# Fitting a minibinder to a bacterial gamma-glutamylcyclotransferase

The target, a bacterial gamma-glutamylcyclotransferase: MYRYFAYGSVLSLRHLAEWAAEHGVDARVFAQGTPAILRGYELSFDVESKFWGGRVANLREREGGAVHGVLFEIPEEAKEAVSRKEGVATGLSQEIGVAVEVAGKPPIAAHAFVARPERRGAPGAPSARLMGYLIEGARERGLPQAWIEELSRHAASAAPAQAPAGSALKLGLKR

The starting binder, 65 residues in three helices: MRLSQEEVIAEYRRRLREVRASGPSSLPLLAAAFIIAADVIEEYREANPDDPDDARELLDLYLLR

The target's site has a hydrophobic patch around Trp19 and Phe30, an aromatic pair at Phe51 and Trp52, and positive charges at Lys50, Arg84, Lys85 and Arg119. All structures and binding outcomes here are computed, not measured, with a model's rating of the interface deciding each comparison.

## Step 1

What does Leu27Met + Glu57Tyr + Tyr62Ser + Leu64Gln do to the starting binder?

Prediction: It is far inferior by the score. Binder Leu27 and Leu64 originally meet hydrophobic target residues, including Val29 and Trp19 respectively. The variant cannot be placed reliably, so its contacts are unknown.

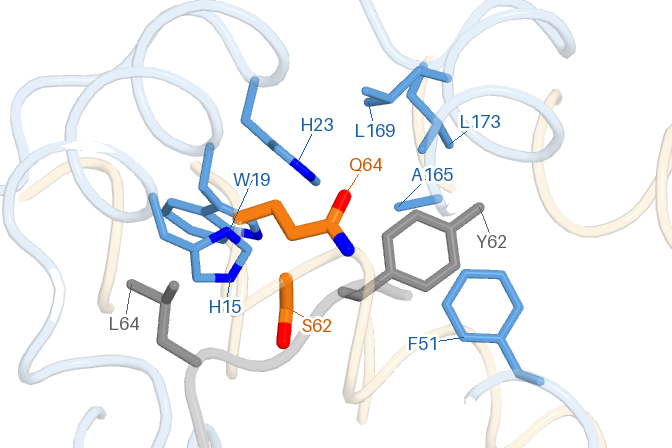
Leu64Gln and Tyr62Ser overlaid on the earlier pose near target Trp19 and His23, with old side chains gray, new ones orange and target residues blue. The close-ups each come from a single predicted structure, whose polar contacts are dashed; the text counts only contacts that most of the models share.

## Step 2

How does Leu16Ala + Leu30Ala + Arg56Pro + Asp60Ala fare?

Prediction: It is expected to hurt greatly, and no dependable pose emerges. The alanines remove side chains that reach target Trp19 and Ser49, while proline may distort the binder's third helix.

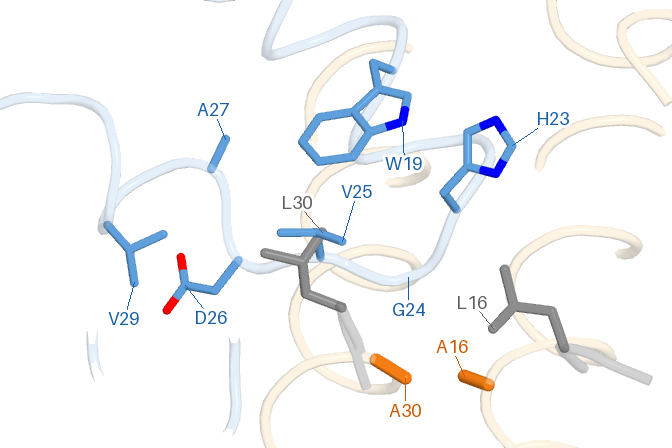
Leu30Ala and Leu16Ala near target Trp19, His23 and Val25.

## Step 3

What follows from Phe34Gln + Leu61Phe + Arg65Tyr?

Prediction: The variant is far inferior by the score, and its placement is uncertain. Binder Phe34 normally nestles against target Trp19 and Phe30, a surface that polar glutamine probably suits poorly.

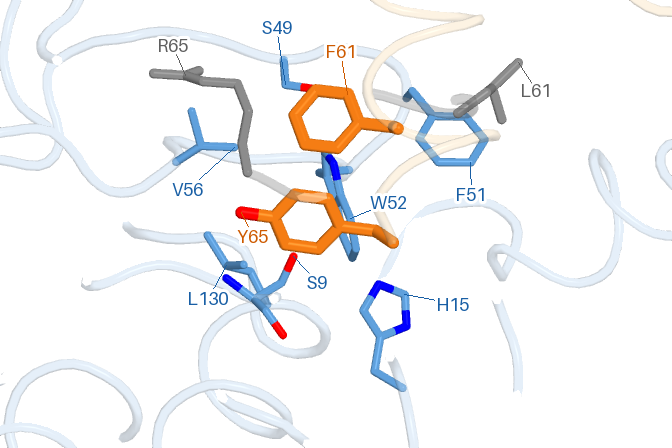
Arg65Tyr and Leu61Phe overlaid on the earlier pose near target Ser9 and Phe51.

## Step 4

Does Ala31Leu + Glu42Gln + Glu57Met help or hurt?

Prediction: It is expected to hurt badly. Binder Ala31 only grazes target Ala81, and leucine might crowd that spot, but there is no trustworthy pose to confirm this.

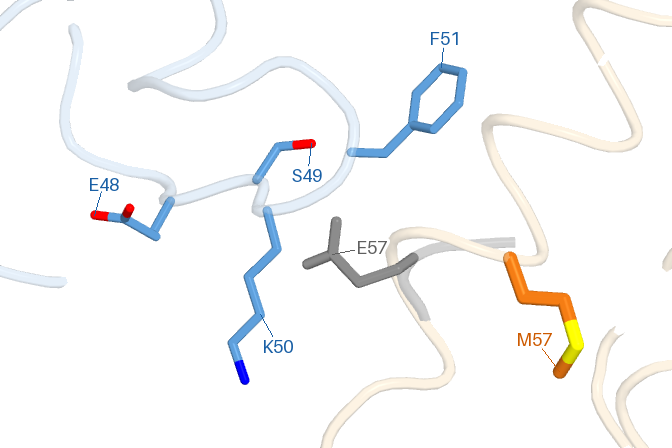
Glu57Met overlaid on the earlier pose near target Lys50 and Phe51.

## Step 5

Where does Arg13Pro + Leu30Phe + Leu59Ala stand?

Prediction: By the score, it is inferior. Binder Pro13 gives up a salt bridge to target Glu22, and Ala59 scarcely reaches target Thr90 and Leu92. The new phenylalanine meets target Val29 and Phe30 but leaves Trp19.

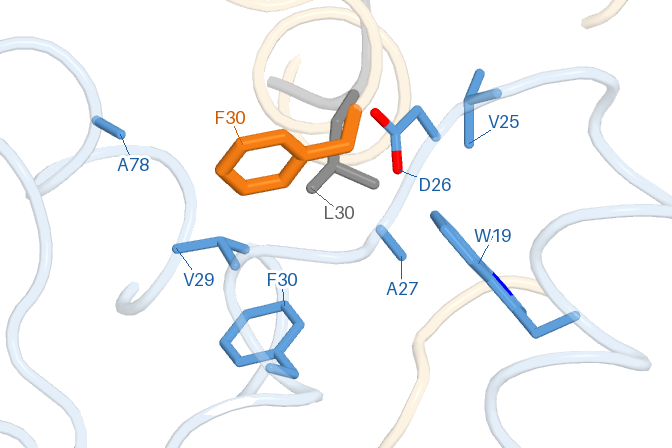
Leu30Phe near target Trp19, Val29 and Phe30.

## Step 6

What is the effect of Glu42Gln + Pro52Gln + Arg56Asp + Leu59His?

Prediction: It is superior by the score, and all four changes enter the running best. Binder Arg56 sits near the like charge of target Arg119, whereas Asp56 forms a salt bridge with it, plausibly turning repulsion into attraction. Binder His59 adds a hydrogen bond to the backbone of target Lys85, which a leucine side chain cannot make. Binder Gln42 rests against target Thr90, while Gln52 makes no lasting contact. The set gains even though binder Arg65 loses its salt bridge to target Glu86.

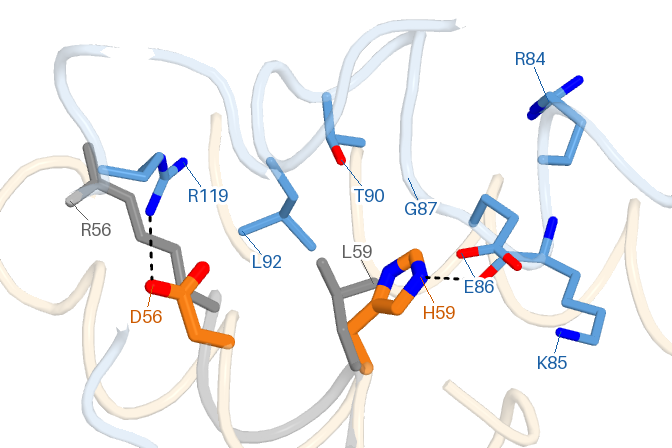
Leu59His and Arg56Asp near target Lys85, Leu92 and Arg119.

## Step 7

How does Arg13Ile + Leu29Phe + Arg45Pro + Asp60Ser affect this running best?

Prediction: It is expected to hurt severely, leaving no reliable pose. Proline may disrupt the binder's second helix, and Ile13 cannot keep the salt bridge to target Glu22.

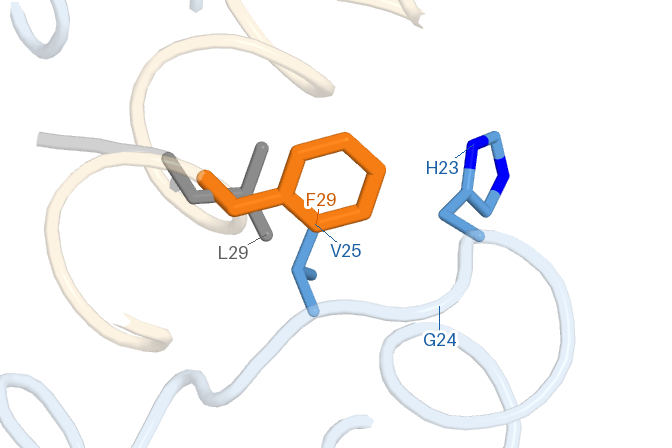
Leu29Phe overlaid on the earlier pose near target Gly24 and Val25.

## Step 8

What about Tyr12Thr + Arg13Ser + Asp39Trp + Arg65Leu?

Prediction: This set is far inferior by the score. Its pose is unresolved, but it removes the charges that pair with target Glu22 and Arg84, along with the tyrosine that hydrogen-bonds to target His23.

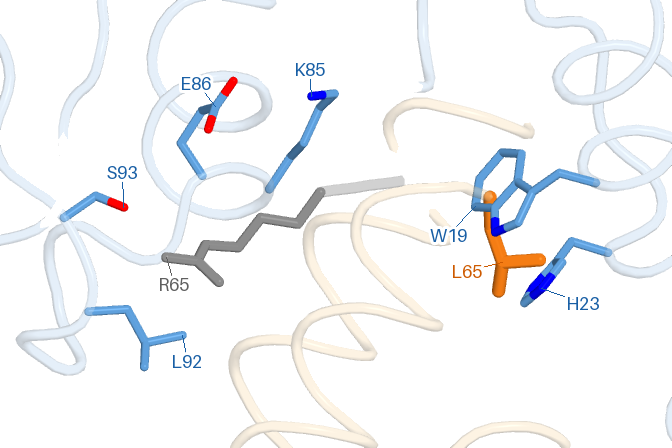
Arg65Leu overlaid on the earlier pose near target Glu86, Leu92 and Ser93.

## Step 9

How does Arg13Asp + Leu29Asp + Phe34Lys + Asp60Leu compare?

Prediction: It is far inferior by the score and cannot be positioned with confidence. Charges replace hydrophobic groups facing target Val25 and Trp19, where shedding water would probably be costly. Binder Asp13 may also repel target Glu22.

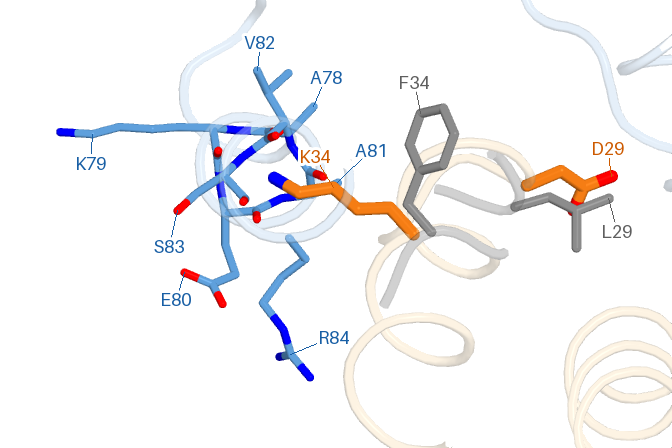
Phe34Lys and Leu29Asp overlaid on the earlier pose near target Ala81 and Arg84.

## Step 10

What comes of Ala38Glu + Gln42Asn + Glu57Asp + Leu64Asn?

Prediction: These changes are expected to hurt. Binder Glu38 gains a salt bridge to target Arg84, and Asn64 a hydrogen bond to target His15. However, the shorter binder Asp57 loses the salt bridge to target Lys50, and Asn64 loses the backbone hydrogen bond to target Lys85. New polar contacts do not guarantee a gain.

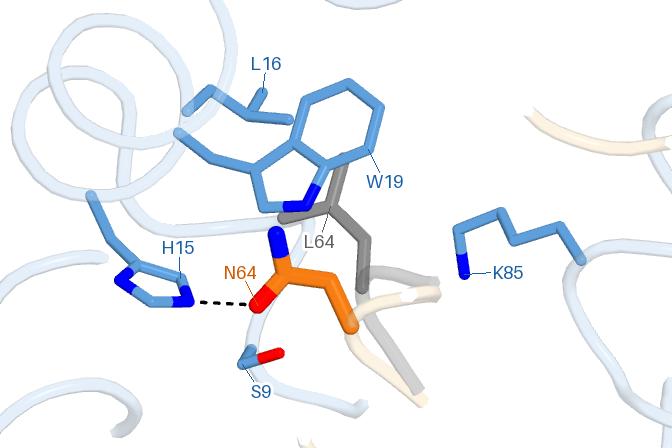
Leu64Asn near target His15, Trp19 and Lys85.

## Step 11

Does Leu27Trp + Asp60Tyr + Leu61Trp + Arg65Asn help or hurt?

Prediction: It is expected to hurt greatly. The larger rings find further neighbors, but binder Tyr60 loses aspartate's hydrogen bond to target Ser49, and Asn65 gives up target Glu86, Leu92 and Ser93. Added bulk apparently fails to compensate.

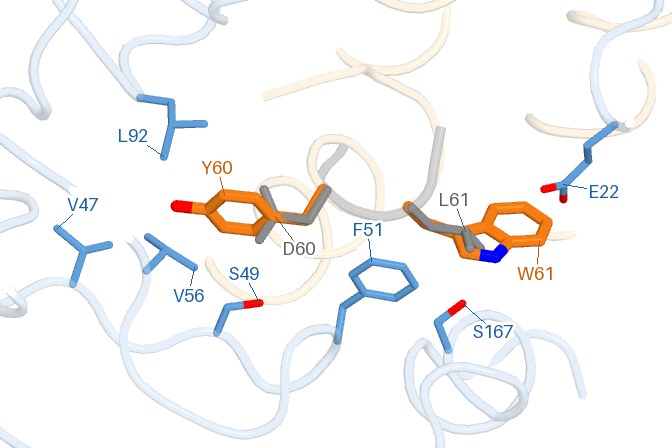
Asp60Tyr and Leu61Trp near target Ser49, Phe51 and Val56.

## Step 12

How does Asp54Asn + Asp60Asn + Arg65Leu perform?

Prediction: By the score it is far inferior, with no credible pose. Asparagine keeps roughly aspartate's shape without its charge, so binder position 54 can no longer form a salt bridge with target Lys50. The other two changes may matter as much.

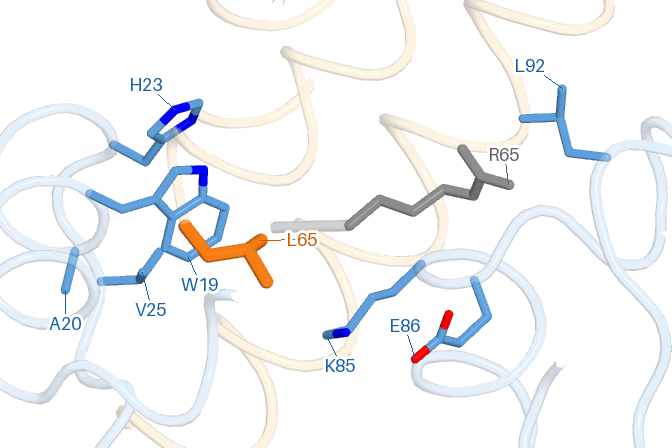
Arg65Leu overlaid on the earlier pose near target Lys85, Glu86 and Leu92.

## Step 13

What happens with Leu27Ile + Asp56Pro + His59Ser + Tyr62Gly?

Prediction: The set is expected to hurt badly, and its placement is doubtful. It removes the acidic partner of target Arg119, and both proline and glycine may destabilize the binder's third helix.

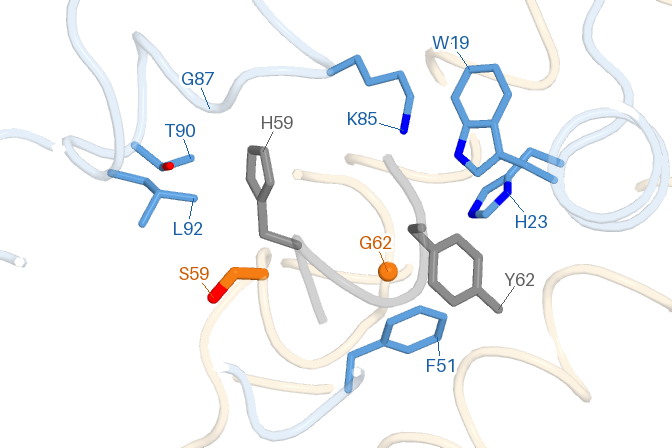
His59Ser and Tyr62Gly near target Trp19, His23 and Lys85.

## Step 14

Where does Ile35Tyr + Gln42Met + Leu61Tyr + Leu64Gly land?

Prediction: It is about level by the score, so the running best stays. Binder Gly64 loses touch with target Trp19, while Tyr61 gains a hydrogen bond to target Glu22 and Tyr35 reaches target Glu80. Gains and losses may cancel.

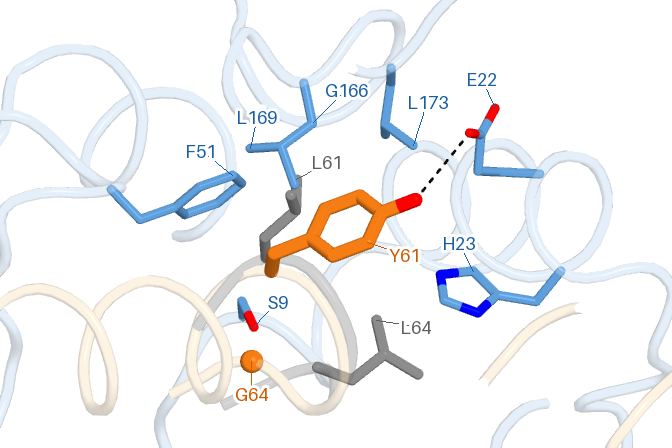
Leu61Tyr and Leu64Gly near target Ser9, Glu22 and Phe51.

## Step 15

What does Leu16Gln + Arg20Val + Leu30Met + Glu57Ile bring?

Prediction: The result is far inferior by the score. Binder Val20 cannot reproduce arginine's hydrogen bonds to the backbone of target His23 and Gly24, although Gln16 picks up the former. Binder Ile57 forfeits the salt bridge to target Lys50, and Met30 shifts from target Val25 toward Val29 and Phe30.

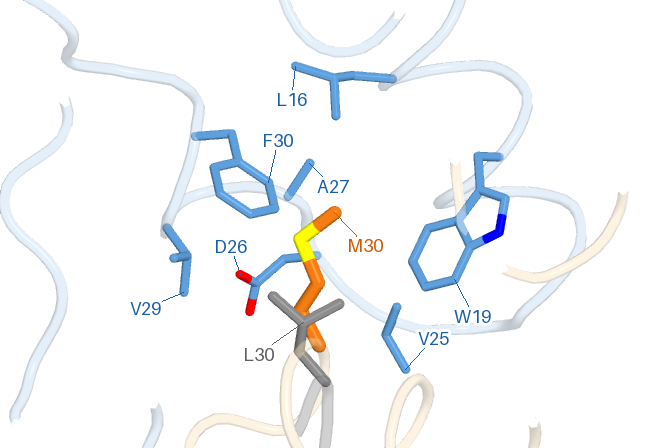
Leu30Met near target Trp19, Val25 and Phe30.

## Step 16

How does Arg45Gln + Tyr62Leu + Leu63Thr fare?

Prediction: It is expected to help greatly, and all three changes join the running best. Binder Gln45 removes a positive charge near target Arg119 and hydrogen-bonds to the backbone of target Thr90. Binder Thr63 stays against target Lys85 and adds a hydrogen bond to its backbone. Binder Leu62 keeps the backbone bond to target Trp19 but gives up the ring's contacts with target His23 and Leu173.

Elsewhere, binder Tyr12 and Arg13 now meet target Leu171, and the salt bridge to target Glu22 disappears. Less repulsion and better hydrogen bonding plausibly explain the gain, though no change is tested alone.

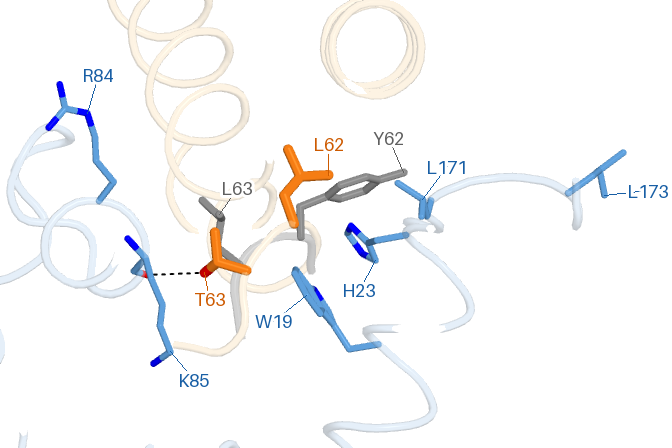
Tyr62Leu and Leu63Thr near target Trp19, His23 and Lys85.

## Step 17

What follows from Ile9Val + Arg20Tyr + Leu29Ile + Leu64Glu?

Prediction: It is far inferior by the score. Binder Leu64 lies among target Val10, Leu16, Trp19 and Phe30. Glutamate keeps only Trp19 of these and hydrogen-bonds to target His15, suggesting that charge suits this pocket poorly. Binder Val9 also loses target Leu169, and Tyr20 loses the bond to target His23.

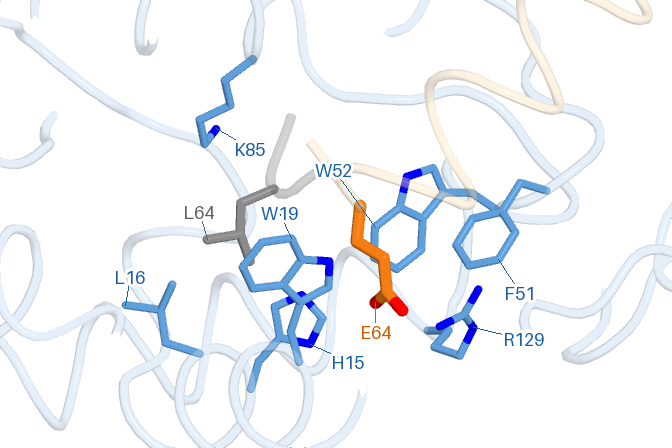
Leu64Glu near target His15, Leu16 and Trp19.

## What the predictions favor

The best design carries the changes from steps 6 and 16 and is far superior to the start by the score: MRLSQEEVIAEYRRRLREVRASGPSSLPLLAAAFIIAADVIQEYQEANPDDQDDADELHDLLTLR

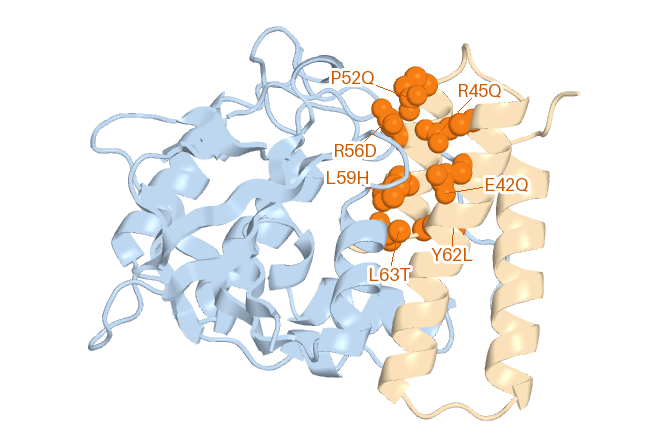
The final complex, with the target pale blue, the binder pale orange and side chains that differ from the start as orange spheres.

The predictions favor hydrophobic binder residues at 30, 34 and 64 around target Trp19, with Leu27 beside target Val29 and Leu61 against target Phe51. Variants with polar side chains at binder position 64 all lose ground, although glycine is tolerated in one combination.

Near target Arg119, the favored binder has acidic Asp56 and neutral Gln45 in place of arginines. Its His59 and Thr63 offer hydrogen bonds to the target backbone around Lys85, and its Arg20 does so at target His23 and Gly24. Binder Asp54 and Glu57 pair with target Lys50, while Asp60 bonds to target Ser49. Every variant replacing Asp60 fares far worse.

Because changes always come in groups, these preferences are inferences. They argue against helical prolines, charges on the hydrophobic patch, positive charge near target Arg119, and trading away the third helix's acidic contacts.